Antibody mutations at a helical patch of an SCP2 domain

The chemical problem at this site was a mixed surface. Leucine, methionine and phenylalanine side chains offered an oily patch, arginines brought positive charge, and exposed backbone offered hydrogen bonds. A binder had to cover the nonpolar part without stranding polar groups away from water. The target was the SCP2 sterol-binding domain-containing protein of a Thermoanaerobaculia bacterium, and the binder was an antibody Fv.

Target: MSADALFSSDWAAALERELAGDDDFRRHAGSWRASLLLVLEADDFHGIREERVLFLDLAHASGHAVRPALPGDDRAARVRVAGPAAAWLDVLGGGLDPSTALMSGRLRLERGSLFSLLPHLEAARRLFAAARRVGIGQSAATELP

Starting design: VH: EVQLVESGGGLVQPGKSLKLSCEASGFDEYDSYMHWVRQAPGRGLESVAYIDLDEDDIKYADAVKGRFTVSRDNAKNLLFLQMNILKSEDTAMYYCARSDGYIVYWGQGTMVTVSS VL: DIQMTQSPSSLPASLGDRVTINCQASQDILFALNWYQQKPGKAPKLLIYYAARLEDGVPSRFSGSGSGRDSSFTISSLESEDIGSYYCQQAFTLPMTFGPGTKLEIK

Co-folded model of the target and the binder:
């Protein structure tokens, strides 16, 4: 998966659609009352000229919002997780568990509480599984192991 | 620059009430939990109550349930513990704590002594 | 609630000794384990977070390890300023809960 597509507007819209059809994610996320900022740090090597911030609203009864962050979201979100493209790619590729990413400092909890995240790790893992399907692209989604 | 300052401790007779306060400063508003943790003389640390930012997630230790009430005033950055029907077993140093990310911030504590 | 146990409860040791304190949780808490030092009359001071991460300003003779249910805390060479009580605390789920403590003493 190319890092230059991560957290873009089109990528966010695709993830939102993927999660809307994902009953397993919805089931695990039902108890997770969080608004989150996911931050992809700027990285000239990967073609990411400026940081990209994704806003997720998981407490929505009628669905989940996934979109690029707007100015007001920074003050409203309860959780902020930031990291470089290499870390996000490893998580999305399935080679780095989100809990290990936090423990190692490759992804950093910059705002919010561990109590808001750790009980919901399975929902987070399913979120990243959905994101992997988006990142793999169009034709081979059913071929994943 | 972050600080937690408890007040309101003192000597009180069994069966009476006392209200503790904690003033928090230097913290940004976001998802966080405030806690009351107590330590009886010569004993270990025991969580008494916690409360989240929106006051939607509140819990008490079994030993204080029904007698103690935690509340917060976010506009004034205050955390409170109303302690009713005090018992000698409630004698302890009471700490205000705030969990924020991986860090738990602690105040200096306020001593509550319940004695005839 | 997650029950925390801690051993030993009292630990007499000599200066220069390697000291190890163990902590066990009643369920898997992953890496969400903190270690505190407490001096008499003072609030607990964070030494180790995420089971093994050293807090800024804490001497490198302190270390932690473990995951899941079992964690340990080590002082590689005991110094006189290390006397006090030590507590593990789980940061996995609310309410936060603590081990019963280990009193470290010079023998």
């Amino acid at each position: 998966m190319s890092a230059d597509a991560l957290f873009s507007s089109d990528w966010a819209a695709a993830l939102e659609r993927e999660l809307a059809g994902d009953d397993d994610f919805r089931r695990h996320a039902g108890s997770w009352r969080a608004s989150l900022l996911l931050v992809l740090e700027a990285d000239d090597f990967h073609g990411i000229r400026e940081e990209r911030v994704l806003f997720l609203d998981l407490a929505h009864a009628s669905g989940h919002a996934v979109r690029p962050a707007l100015p007001g979201d920074d003050r409203a979100a309860r959780v902020r997780v930031a990291g470089p493209a290499a870390a996000w790619l490893d998580v999305l590729g399935g080679g780095l568990d989100p809990s290990t990413a936090l423990m190692s400092g490759r992804l950093r909890l910059e705002r919010g509480s561990l109590f808001s995240l750790l009980p919901h790790l399975e929902a987070a893992r399913r979120l990243f599984a959905a994101a992997r399907r988006v990142g793999i692209g169009q034709s081979a989604a059913t071929e994943l192991p | 620059e972050v600080q937690l300052v408890e007040s309101g401790g003192g000597l009180v007779q069994p069966g009476k009430s006392l209200k503790l306060s904690c003033e928090a400063s230097g913290f940004d508003e976001y998802d966080s939990y405030m806690h009351w943790v107590r330590q009886a003389p010569g004993r270990g640390l025991e969580s008494v109550a916690y409360i989240d930012l929106d006051e939607d997630d509140i819990k008490y230790a079994d030993a204080v349930k029904g007698r103690f009430t935690v509340s917060r005033d976010n506009a004034k950055n205050l955390l409170f513990l109303q302690m009713n029907i005090l018992k000698s077993e409630d004698t302890a140093m009471y700490y205000c704590a705030r969990s924020d990310g991986y860090i738990v911030y602690w105040g200096q504590g306020t001593m509550v002594t319940v004695s005839s | 609630d997650i029950q925390m146990t801690q051993s030993p409860s009292s630990l007499p040791a000599s200066l220069g000794d390697r000291v190890t304190i163990n902590c066990q949780a009643s369920q898997d808490i992953l890496f969400a384990l903190n270690w505190y030092q407490q001096k008499p009359g003072k609030a607990p001071k964070l030494l180790i977070y995420y089971a093994a991460r050293l807090e800024d300003g804490v001497p490198s003779r302190f270390s932690g390890s473990g995951s899941g249910r079992d964690s340990s805390f080590t002082i590689s060479s005991l110094e006189s300023e290390d006397i006090g009580s030590y507590y593990c605390q789980q940061a996995f789920t609310l309410p936060m809960t603590f081990g019963p403590g280990t009193k470290l003493e010079i023998k």

Every structure and every effect on binding here was computed, and none was measured. Numbering runs sequentially along each chain, with binder residues marked VH or VL. Each mutant was compared with the template, the best design up to that point.

1. Relative to the template, VH S99F/Y102R was predicted to bind far worse. VH S99 had rested against target F115, and VH Y102 had grazed target L114. The mutant could not be placed reliably. A bulky ring may have crowded the first contact, or a charge may have suited the leucine poorly; the pair could not be separated.

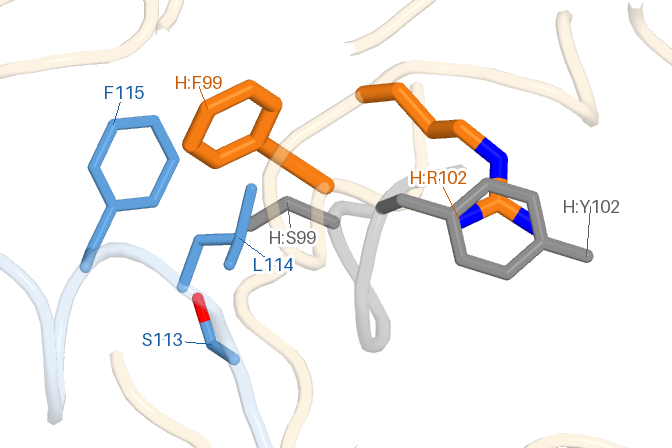
VH S99F/Y102R is overlaid on the template's pose near target S113, L114 and F115, with old side chains gray, new ones orange and target residues blue. Each close-up shows one of several predicted models, with close polar atoms joined by dashes; a bond that most other predictions lack is treated as absent in the text.

2. VH Y102A with VL F92R rendered the modelled binder far less sticky. Both aromatic rings beside the oily patch were removed, one at the edge of target L114 and one against target L118, and no dependable pose emerged. Arginine is a poor substitute for a ring packing on leucine, but either mutation could have been responsible.

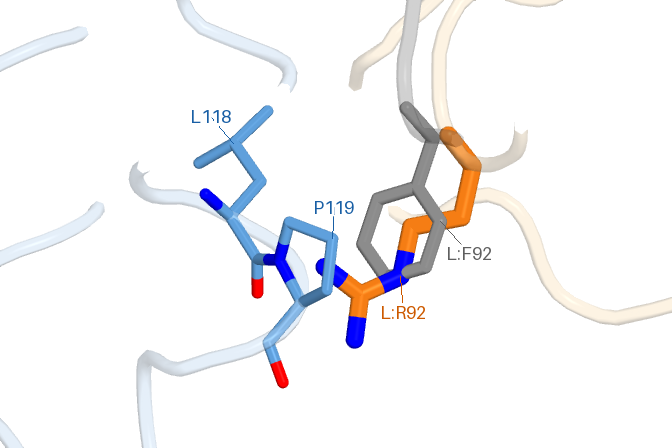
VL F92R is overlaid on the template's pose beside target L118 and P119.

3. VH D100N was expected to make the binder far less potent. The aspartate had only brushed target G112, yet its neutral near-twin left the docking uncertain. The carboxylate may have supported the shape of CDR-H3, although the target contacts did not explain the loss.

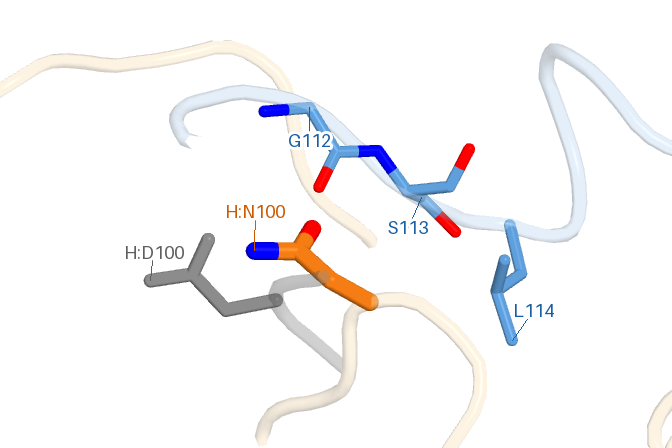
VH D100N is overlaid on the template's pose near target G112, S113 and L114.

4. For VL F31Y/R53T/F92L, predicted binding was much lower. VL F31 had lain against target S99, M103 and L118, VL R53 had hydrogen-bonded to the backbone of target M103 and S104, and VL F92 had covered target L118. No clear arrangement replaced these contacts. A hydroxyl pushed into the oily patch was one plausible cost among the three changes.

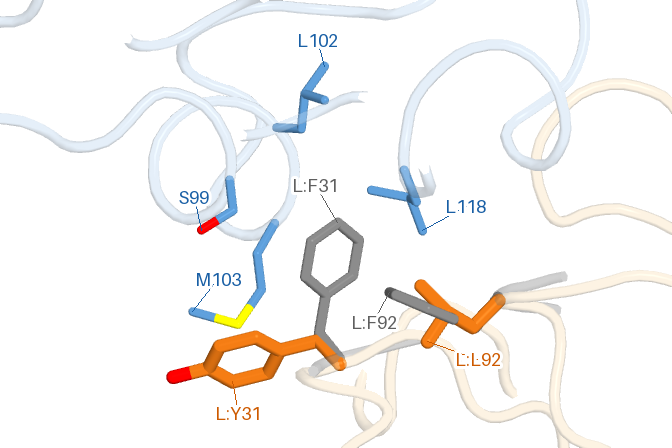
VL F31Y/F92L is overlaid on the template's pose by target S99, L102, M103 and L118.

5. Against the template, VL L30I probably bound far worse, by the prediction. The leucine had skimmed target S99 and L121, and its isomer gave no trustworthy pose. Isoleucine branches closer to the backbone and may have disturbed CDR-L1, but such faint contacts could not account for the drop.

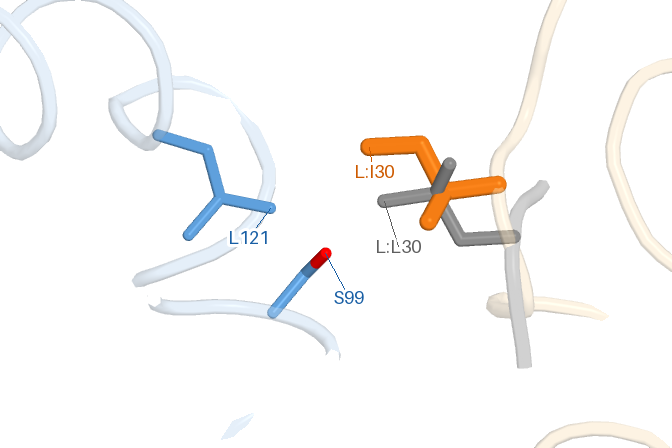
VL L30I is shown with target S99 and L121.

6. VH D100T left the binder less sticky in the model, though the fall was smaller than with asparagine. The light touch on target G112 again gave way to an unresolved pose. Two neutral replacements had now lost ground, suggesting that the aspartate's charge mattered.

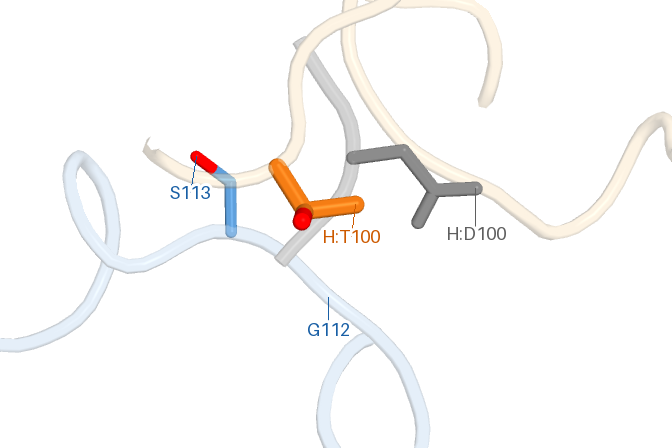
VH D100T is shown with target G112 and S113.

7. VH Y30S with VL M96L was predicted to cut potency sharply. VH Y30 had leaned on target R111, and VL M96 on target F115; the mutant's placement was unclear. Serine cannot offer arginine a broad aromatic face, and leucine is less pliable than methionine, so either might have hurt.

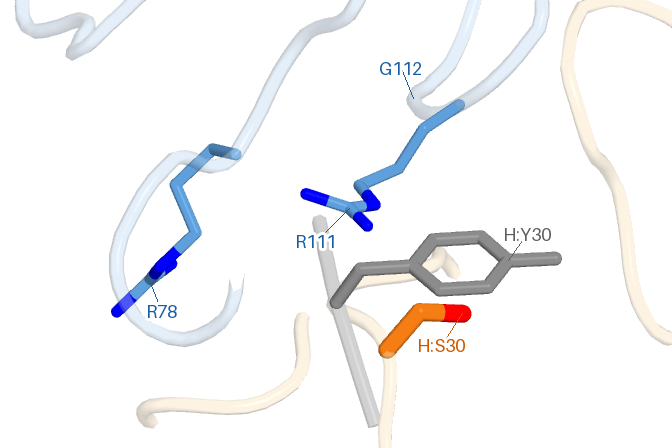
VH Y30S is overlaid on the template's pose near target R78, R111 and G112.

8. For VL A91G, computed binding held about steady. Alanine had grazed target L114, F115 and L118, and glycine still grazed the first two. VH G101 lost its backbone hydrogen bond to target G112, while VH D100 gained one to target L114 and packed against target S113. VL F31 also reached target L114. These exchanges apparently balanced, and the starting design remained the template.

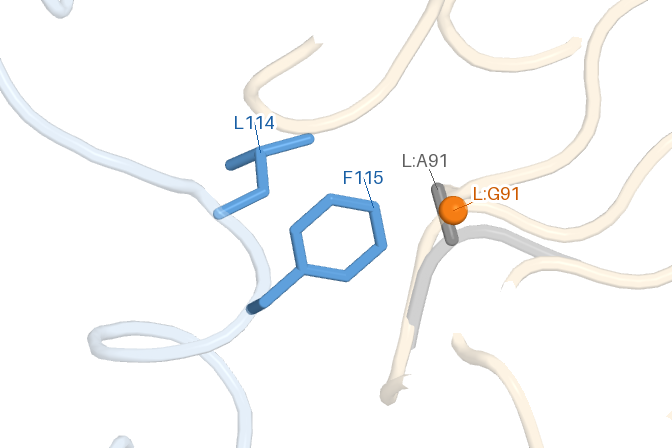
VL A91G is shown with target L114 and F115.

9. Compared with the template, VH G101Y with VL L30I/A91Y was predicted to bind much more weakly. VH G101 had bonded backbone to backbone with target G112, and the two VL residues had made only glancing contacts. No convincing pose was found. Two large rings may have overfilled small spaces, but VL L30I had already caused a large drop alone.

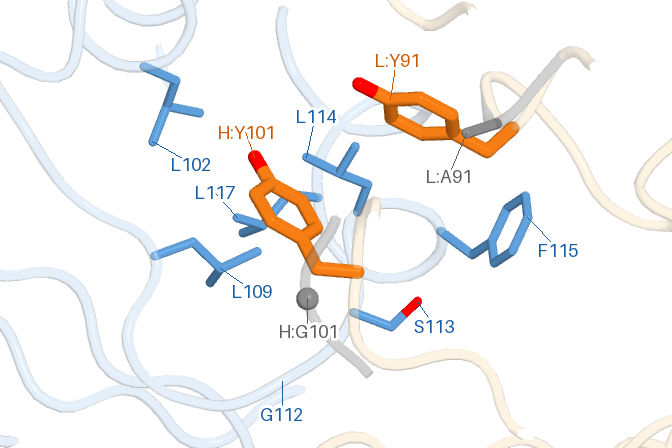
VH G101Y and VL A91Y are overlaid on the template's pose around target G112, L114 and F115.

10. VH L53P with VL A91E/F92Y made the modelled binder stickier, and this mutant became the template. VH P53 packed against target R78, which leucine had only brushed, although VH D31 lost its contact there. VL E91 pressed on target L114 and F115, presumably through its longer carbon stem. VL Y92 kept the ring on target L118 and added target P119. Packing grew at all three positions, so none could take sole credit.

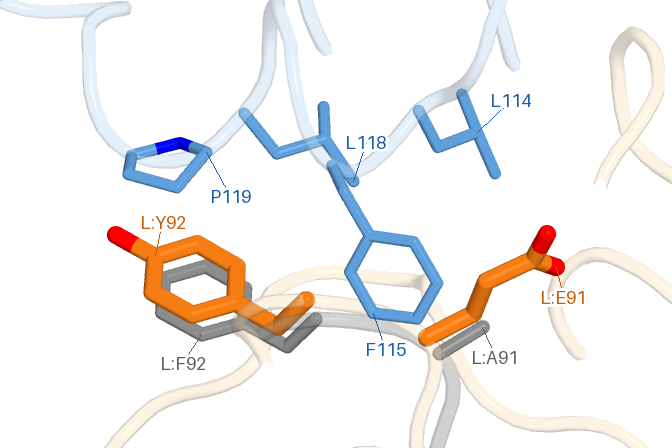
VL A91E/F92Y is shown with target L114, F115, L118 and P119.

11. VL R53N raised the predicted potency and was carried forward. In the current template, the arginine had hydrogen-bonded to the backbone of target L102; asparagine bonded to that of target M103. VL E91 traded packing on target F115 for a backbone hydrogen bond with it. VH Y33 regained target F115 and VL L30 settled on target L118, while VL Y50 lost target M103. The shorter, neutral side chain may have let the interface seat better.

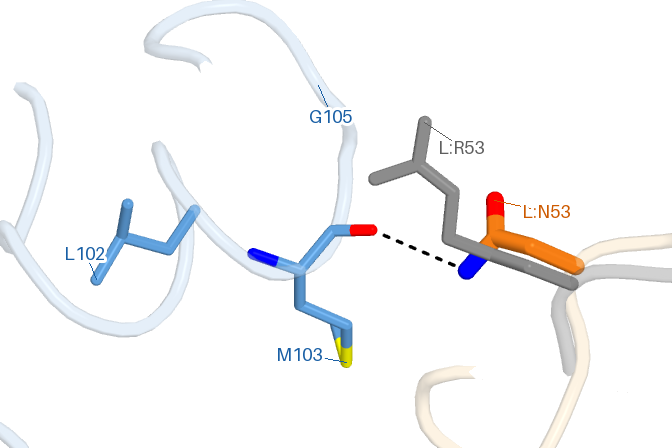
VL R53N is shown with target L102, M103 and G105.

12. For VL F31M/A32M/E91N, expected binding was far lower. VL F31 had spanned target S99, L102, M103, L114 and L118, with VL A32 grazing the last two. VL E91 had packed on target L114 and bonded to the backbone of target F115. The mutant had no well-defined pose. Losing the broad ring, crowding its neighbour or shortening the glutamate could each have spoiled the fit.

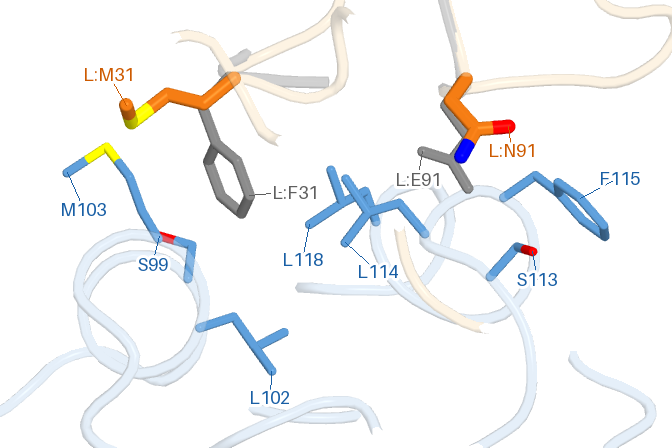
VL F31M/E91N is overlaid on the template's pose near target M103, L114, F115 and L118.

13. Relative to the template, VH E29G/Y30W with VL N53F was predicted to bind far worse. VH E29 had formed a salt bridge with target R75, VH Y30 had rested on target R111, and VL N53 had bonded to target M103's backbone. Docking became ambiguous. Glycine cannot make that salt bridge, nor a phenyl ring that hydrogen bond, though neither loss was tested alone.

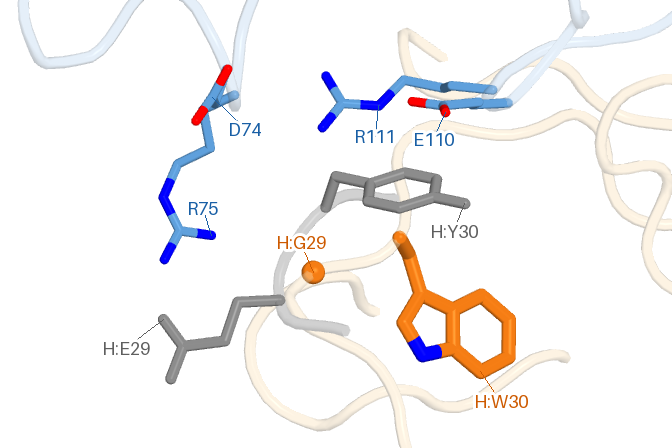
VH E29G/Y30W is overlaid on the template's pose near target D74, R75, E110 and R111.

14. VH V104T with VL A52I rendered the binder stickier in the model and became the template. VH position 104 made no lasting target contact with either residue. VL I52 just reached target M103, which alanine had not. That small nonpolar contact may have helped, but it hardly explained the gain, and an indirect effect of the threonine remained possible.

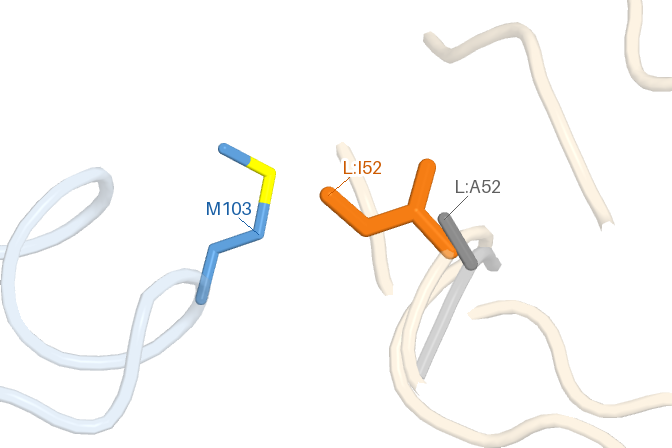
VL A52I is shown with target M103.

This last mutant was the best overall, carrying VH L53P/V104T and VL A52I/R53N/A91E/F92Y. It was predicted to bind far better than the start, with a confidently modelled interface.

Final design: VH: EVQLVESGGGLVQPGKSLKLSCEASGFDEYDSYMHWVRQAPGRGLESVAYIDPDEDDIKYADAVKGRFTVSRDNAKNLLFLQMNILKSEDTAMYYCARSDGYITYWGQGTMVTVSS VL: DIQMTQSPSSLPASLGDRVTINCQASQDILFALNWYQQKPGKAPKLLIYYAINLEDGVPSRFSGSGSGRDSSFTISSLESEDIGSYYCQQEYTLPMTFGPGTKLEIK

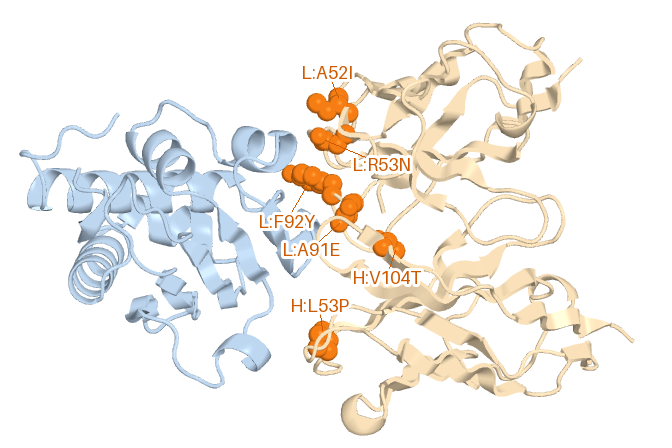
The final complex is shown with the target pale blue, the binder pale orange and the side chains that differ from the start as orange spheres.

The predictions favored aromatic and nonpolar cover for the oily patch: VL F31 and Y50 over target L102 and L114, VL L30 and Y92 on target L118, and VH Y33 and VL L94 on target F115. At the arginines, the favored design placed acids, VH E29 for target R75 and VH D52 and D54 for target R78, alongside packing from VH P53 on target R78 and VH Y30 on target R111. Exposed target backbone was met by VH G101 at G112, VL E91 at L114 and F115, and the short amide of VL N53 at M103, the only gain traced to a single mutation.

The predictions argued against replacing VH D100 with asparagine or threonine, or VL L30 with isoleucine. Less firmly, since those mutations came in groups, they disfavored stripping rings from the patch, putting arginine against its leucines, or adding bulky aromatics at VH S99 and G101.